The target is a UPF0033 domain-containing protein from Hyphomicrobiales.

Target sequence: MENHRQLISDQENTPVYDLRGLKCPLPVLKTRNRLEKMASGALLWVEATDPLSGIDLPHFCVQEGHSLIAQEREGTLHRFLIRRK

Starting minibinder sequence: MSELERILLELRKETDKAKNLEDFAKVADKYGIKLAKQKKNVSDKKFFYDMMFVHDTVRSHTKFLYKQGREEYLPHLKDSMYNRIDIIIDALNQ

Co-folded model of the target and the binder:
């Protein structure tokens, strides 16, 4: 059996950390704490609605050495795909 | 009122006075030292470390934005500080 469905499923199975409605600084703090429990190279989607999150989360990734793979915005919703260092 | 709460209320007042990112960075630096000195007075050490992580993140973020000349973020950084202070004070009064 080919691994093609596993590759697609890996992208679709990336956990989503719902931090919508939380005000800064909670999204950064909770993202850090969640990533600390994850294996190196693992992926996490983070969802946040606080306006500063569009700056805080990318900066946090650079400062800590995580990879920001993707960033999406739909209205006030920000989605960040982060690869744990 | 605890010494930590008094320091946080001072920080709120000084944050309000900051006129630019440089002022805000100086306030954040000063109060990082003052807050760090409270370690012995906070029995919940996870709470203390989370408080310091967030404060240090605001300090680092401010200096990054200051170096980039991004003065338009000052109101957002102030709001972040106010929200942090409120969260901590609420937790202290539980």
């Amino acid at each position: 059996m080919e691994n093609h469905r596993q590759l697609i499923s890996d992208q679709e199975n990336t956990p989503v950390y719902d931090l919508r409605g939380l005000k800064c600084p909670l999204p950064v703090l909770k993202t850090r704490n969640r990533l600390e429990k994850m294996a190196s190279g693992a992926l996490l989607w983070v969802e946040a609605t606080d306006p500063l999150s569009g700056i805080d989360l990318p900066h946090f990734c650079v400062q800590e050495g995580h990879s920001l793979i993707a960033q999406e915005r739909e209205g006030t919703l920000h989605r960040f795909l982060i690869r744990r260092k | 009122m605890s010494e930590l709460e008094r320091i946080l209320l001072e920080l709120r007042k000084e944050t309000d006075k900051a006129k630019n990112l440089e002022d805000f960075a100086k306030v954040a630096d000063k109060y990082g030292i003052k807050l760090a000195k409270q370690k012995k007075n906070v029995s919940d050490k996870k709470f203390f470390y989370d408080m310091m992580f967030v404060h240090d993140t605001v300090r680092s973020h401010t200096k990054f934005l200051y170096k980039q000349g991004r003065e338009e973020y000052l109101p957002h950084l102030k709001d972040s500080m106010y929200n942090r202070i409120d969260i901590i004070i609420d937790a202290l009064n539980q």

All structures and effects described here come from computation, and none has been measured by experiment.

Following mutation of binder Val54 to Met, predicted binding to the target is greatly enhanced. Both side chains reach from helix 3 to the target's Pro25 and Leu29, but the longer, more flexible methionine probably fills this nonpolar site better. Nearby, binder Lys46 gains a hydrogen bond to target Asn33, and binder Tyr49 settles against target Arg32 and hydrogen-bonds to it. This variant becomes the parent, the design on which further mutations are made and judged.

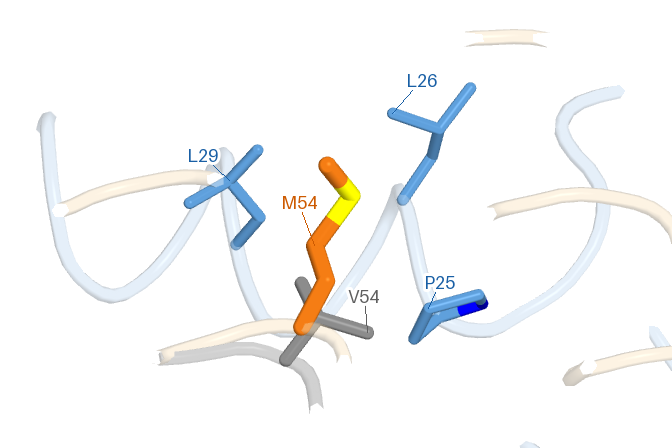
Val54 to Met beside target Pro25, Leu26 and Leu29, with the old side chain in gray, the new one in orange and target residues in blue. Here and below, any dashes link polar atoms that lie close in one sampled model; only those that persist from model to model count as bonds in the text.

In terms of predicted binding, Ser80 to Leu together with Asn83 to Val is a long step backward from the parent. In the parent's helix 4, Ser80 hydrogen-bonds to the backbone of target Cys24, and Asn83 to that of Lys23 and Cys24. Neither new side chain can make such bonds, which may be why the variant cannot be placed reliably on the target. The share of each mutation is unknown, and neither is kept.

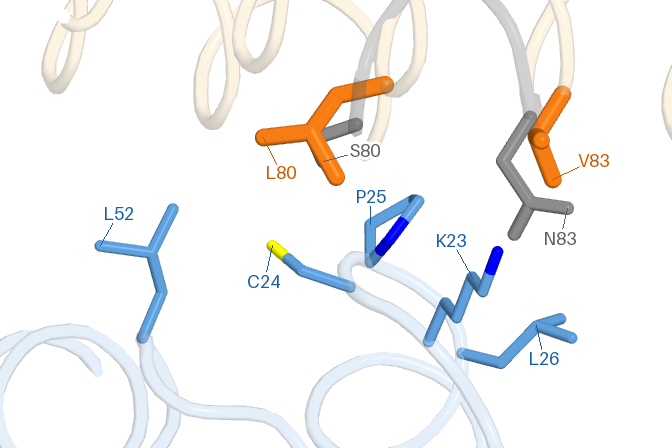
Ser80 to Leu and Asn83 to Val, with target Lys23, Cys24, Pro25, Leu26 and Leu52.

In the Phe53 to Trp variant, modelled recognition of the target is much poorer than in the parent. Phe53, on helix 3, lies among target Val28, Leu29, Arg32 and Phe60. Tryptophan keeps the hydrophobic partners and adds a hydrogen bond to target Glu64, but leaves Arg32, while binder Lys46 and Tyr49 lose their bonds to target Asn33 and Arg32. The larger ring seems to disturb its surroundings more than the new bond can repay.

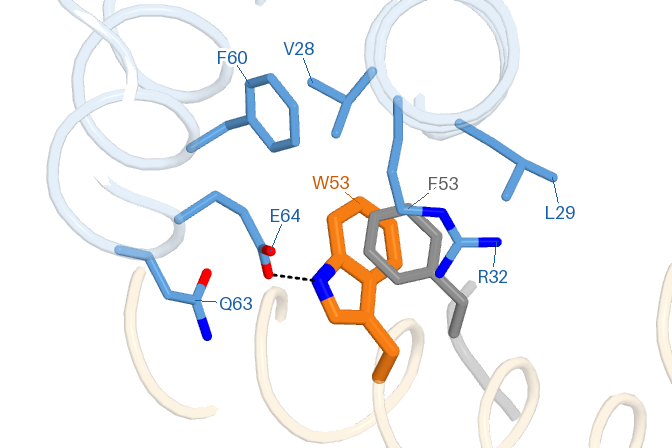
Phe53 to Trp among target Val28, Leu29, Arg32, Phe60 and Glu64.

Should Phe53 to Leu and His61 to Tyr be adopted together, the target is expected to be held far more weakly. Tyr61, further along helix 3, preserves the histidine's hydrogen bond to target Asp56 and exchanges contact with His59 for Ile55. Leu53, however, finds no lasting partner, the binder shifts on the target, and its Lys46 and Tyr49 again let go of Asn33 and Arg32. The parent is retained.

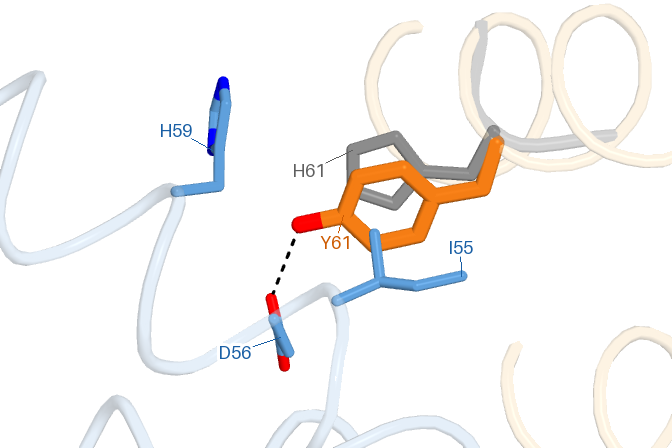
His61 to Tyr near target Ile55, Asp56 and His59, with the parent superimposed on the variant's pose.

Following mutation of Phe53 to Leu alone, computed binding is sharply reduced. The model no longer settles on a trustworthy arrangement of the two proteins, so this mutation is damaging even without Tyr61. Leucine is hydrophobic too, but presumably lacks the reach and flat face with which phenylalanine spans target Val28, Leu29, Arg32 and Phe60.

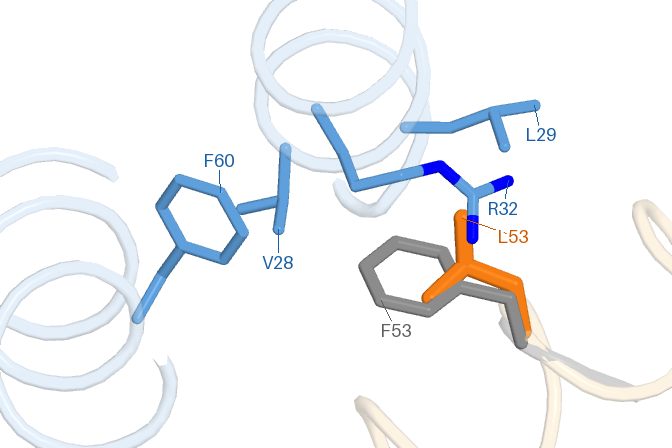
Phe53 to Leu with target Val28, Leu29, Arg32 and Phe60, the variant superimposed on the parent's pose.

In terms of modelled binding, Lys46 to Gln combined with Phe64 to Ile falls far behind the parent. Both positions are on helix 3. Glutamine removes a positive charge close to target Arg32, but gives up the hydrogen bond to Asn33 and only grazes either residue. Ile64 keeps the phenylalanine's contact with target His59 but not with Ile55. Binder Tyr49, Thr57 and Val58 also lose interactions, and these scattered losses apparently outweigh any relief of repulsion.

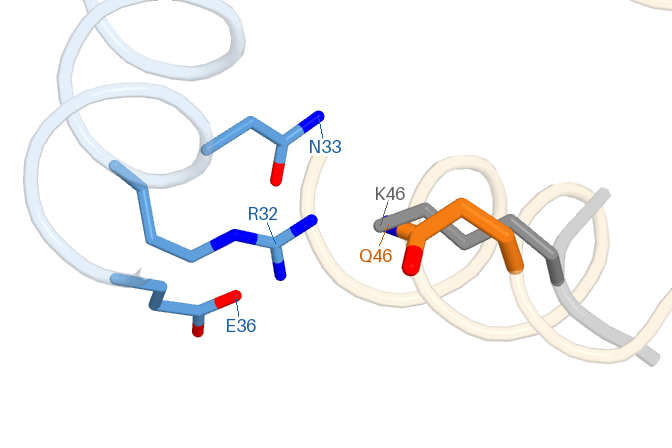
Lys46 to Gln beside target Arg32, Asn33 and Glu36.

In the Tyr49 to Arg variant, predicted recognition of the target is improved over the parent. The tyrosine on helix 3 hydrogen-bonds to target Arg32 and Glu36, whereas arginine forms a salt bridge with Glu36. Its charge also lies close to Arg32, while binder Lys46 loses both its own proximity to that residue and its bond to Asn33. The new ion pair plausibly tips the balance, and Arg49 is carried forward.

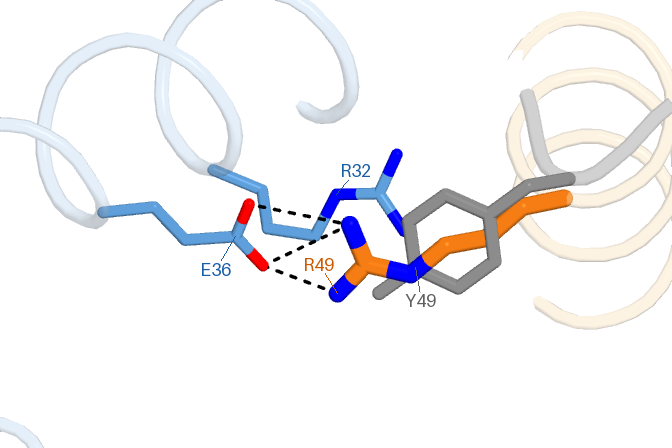
Tyr49 to Arg beside target Arg32 and Glu36.

Should Phe53 to Tyr be adopted, the predicted hold on the target will be much weaker. With only a hydroxyl added, the ring loses target Leu29 and merely brushes Val28, Arg32 and Phe60. The salt bridge from binder Arg49 disappears, as does the packing of binder Asp50 on Leu29 and Thr57 on Val28. This largely nonpolar site probably offers the hydroxyl neither room nor a suitable partner.

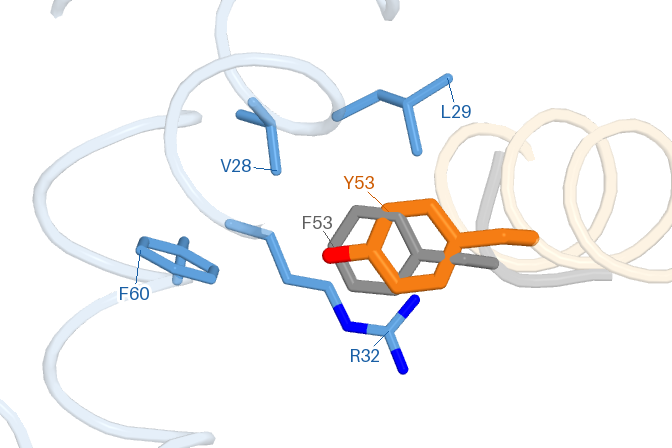
Phe53 to Tyr among target Val28, Leu29, Arg32 and Phe60.

Following mutation of Arg49 to Gln, binding is predicted to be reduced. The neutral side chain avoids repulsion from target Arg32, which it scarcely reaches, but forfeits the salt bridge to Glu36. Binder Lys46 returns to the vicinity of Arg32 and bonds to Asn33 again. The result supports the inference that position 49 benefits from charge pairing more than from polarity alone, and arginine stays.

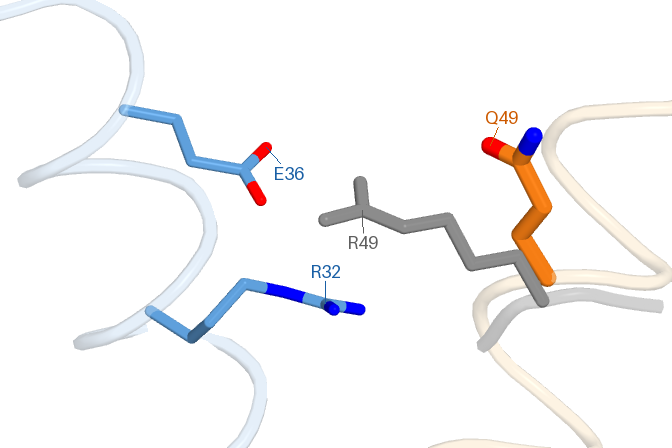
Arg49 to Gln beside target Arg32 and Glu36.

In terms of computed binding, Thr57 to Tyr with Ser80 to Tyr is a large step backward. The small parent residues sit against the target, Thr57 of helix 3 at Pro25 and Val28, and Ser80 at Cys24. Tyr57 reaches target Val28, His59 and Phe60 and bonds to the backbone of Asp56, while Tyr80 touches Cys24, Pro25 and Asp56. Yet the serine's backbone bond is gone, binder His61 loses its bond to His59, and binder Phe64 and Leu65 leave Ile55. Added bulk may spoil the surrounding fit, though neither tyrosine can be blamed individually.

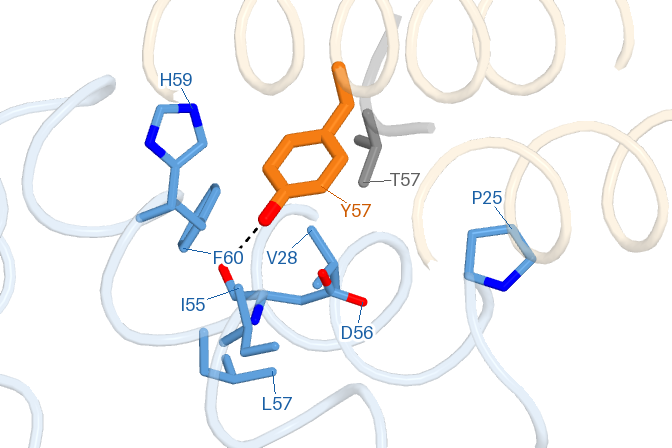
Thr57 to Tyr amid target Pro25, Val28, Asp56, His59 and Phe60.

In the Arg84 to Phe variant, recognition of the target is computed to be better than in the parent. Old and new side chains both rest on target Pro25 from helix 4, so the contacts alone do not explain the gain. Aromatic rings often stack well on proline, and removing a charge may make this surface easier to bury. Phe84 joins the parent.

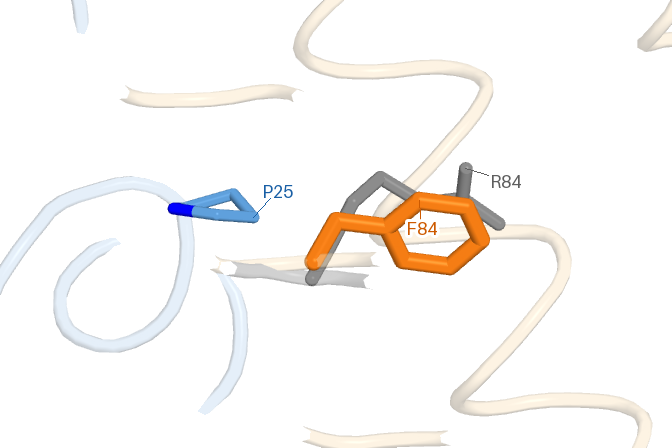
Arg84 to Phe beside target Pro25.

Should Asn83 to Gln and Phe84 to Trp be adopted, the target is predicted to be held more weakly. Gln83 preserves the bonds to the backbone of target Lys23 and Cys24 but no longer packs against Lys23, and Trp84 stays on Pro25. Elsewhere, binder His61 gains contact with Leu52 and binder His76 bonds to the target's Asp50, while helix 3 loses packing against target His59 and Ile55. The larger pair may alter how the helices are seated, and it is not kept.

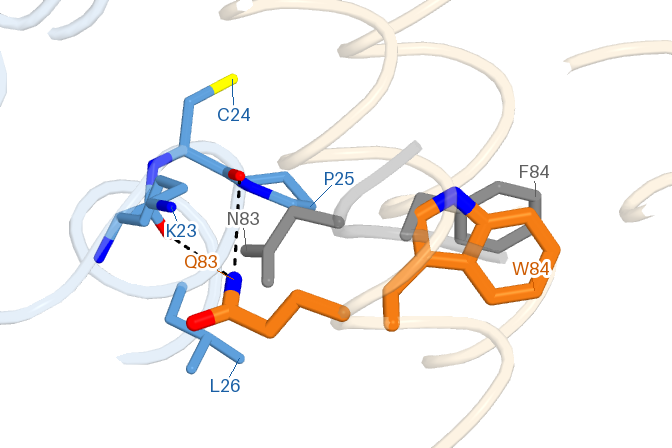
Asn83 to Gln and Phe84 to Trp, with target Lys23, Cys24, Pro25 and Leu26.

Following mutation of His61 to Leu and Phe64 to Thr, modelled binding is enhanced. His61 hydrogen-bonds to target Asp56 and His59, whereas leucine nestles against Leu52, Ile55 and Asp56. Thr64 gives up the phenylalanine's contact with His59 and makes no consistent replacement. Nonpolar packing at position 61 could more than compensate for the lost bonds, but the two effects are not separated. Both mutations are carried forward.

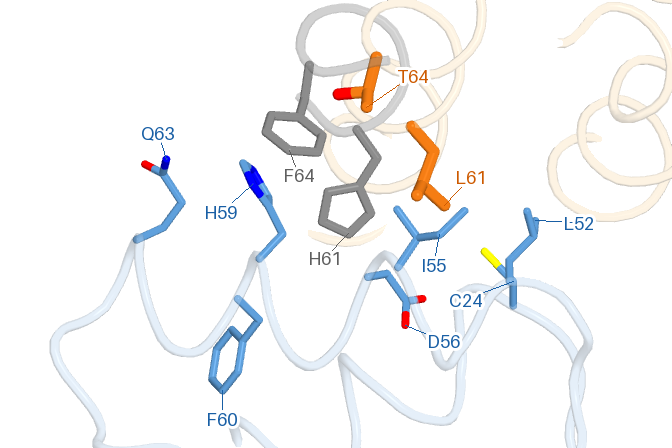
His61 to Leu and Phe64 to Thr near target Leu52, Ile55, Asp56 and His59.

In terms of predicted binding, Asp50 to Tyr in the binder is a step backward from the parent. The aspartate on helix 3 touches target Leu29 and forms a salt bridge with Arg32. Tyrosine keeps Leu29 and adds Asn33, but cannot pair charges, and the neighboring bridge from binder Arg49 to target Glu36 is lost too. The acid probably helps the two arginines tolerate each other's presence.

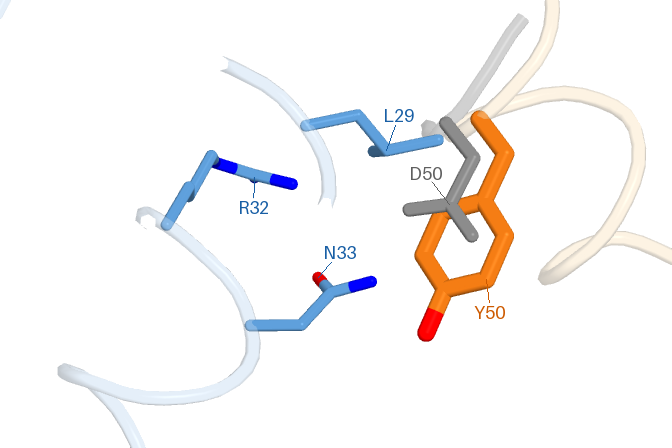
Asp50 to Tyr beside target Leu29, Arg32 and Asn33.

In the Phe53 to Gln variant, expected recognition of the target is poorer than in the parent. Glutamine lies against target Arg32 and hydrogen-bonds to it, but abandons Val28, Leu29 and Phe60. Binder Arg49 is no longer close to Arg32, and binder Asp50 loses its salt bridge there. A polar contact appears to be an inadequate substitute for covering the hydrophobic patch.

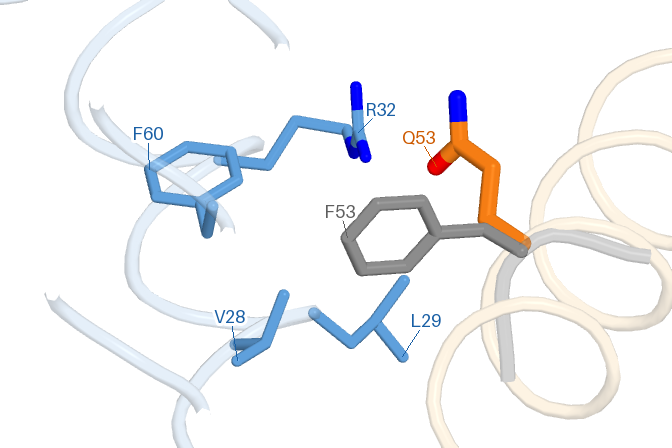
Phe53 to Gln among target Val28, Leu29, Arg32 and Phe60.

Should Thr57 to Val be adopted, the target is expected to be held about equally tightly. The two side chains have nearly the same shape, and both contact target Pro25 and Val28, suggesting that size matters more here than the hydroxyl. With no clear gain, Thr57 remains.

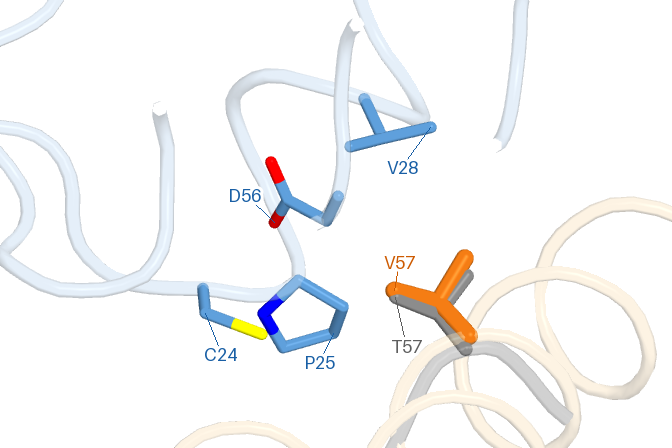
Thr57 to Val near target Cys24, Pro25, Val28 and Asp56.

The best design of the series carries Val54 to Met, Tyr49 to Arg, Arg84 to Phe, His61 to Leu and Phe64 to Thr, and is predicted to bind far better than the starting design, through a confidently modelled interface.

Final sequence: MSELERILLELRKETDKAKNLEDFAKVADKYGIKLAKQKKNVSDKKFFRDMMFMHDTVRSLTKTLYKQGREEYLPHLKDSMYNFIDIIIDALNQ

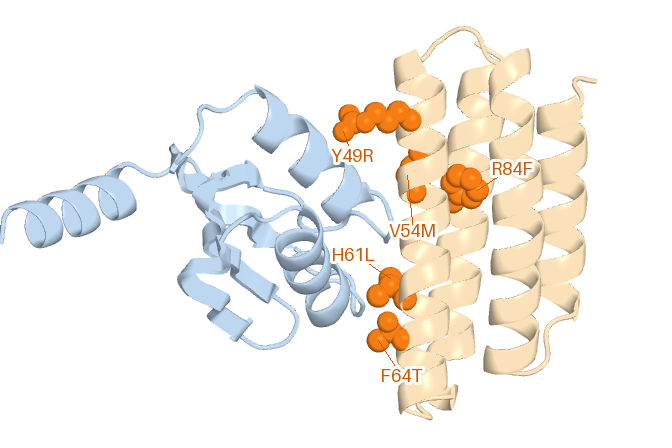
The final complex, with the target in pale blue, the binder in pale orange and side chains that differ from the start as orange spheres.

Against this target, the predictions favor a nonpolar center on helix 3 with paired charges at its edge. Position 53 calls for phenylalanine over target Val28, Leu29, Arg32 and Phe60, since tryptophan, tyrosine, leucine and glutamine all fare worse. Methionine is preferred to valine at 54, against target Pro25 and Leu29, and a compact threonine or valine suits 57. Leucine at 61, facing target Leu52 and Ile55, is favored in combination with threonine at 64. At the edge, binder Arg49 and Asp50 complement target Glu36 and Arg32.

On helix 4, the predictions favor phenylalanine at 84 against target Pro25, a small serine at 80 beside Cys24, and asparagine at 83 to bond with the backbone of Lys23 and Cys24. They argue against replacing Phe53 or neutralizing either salt bridge and, on the evidence of paired mutations only, against aliphatic residues at 80 and 83, tyrosines at 57 and 80, larger side chains at 83 and 84, or glutamine at 46 with isoleucine at 64.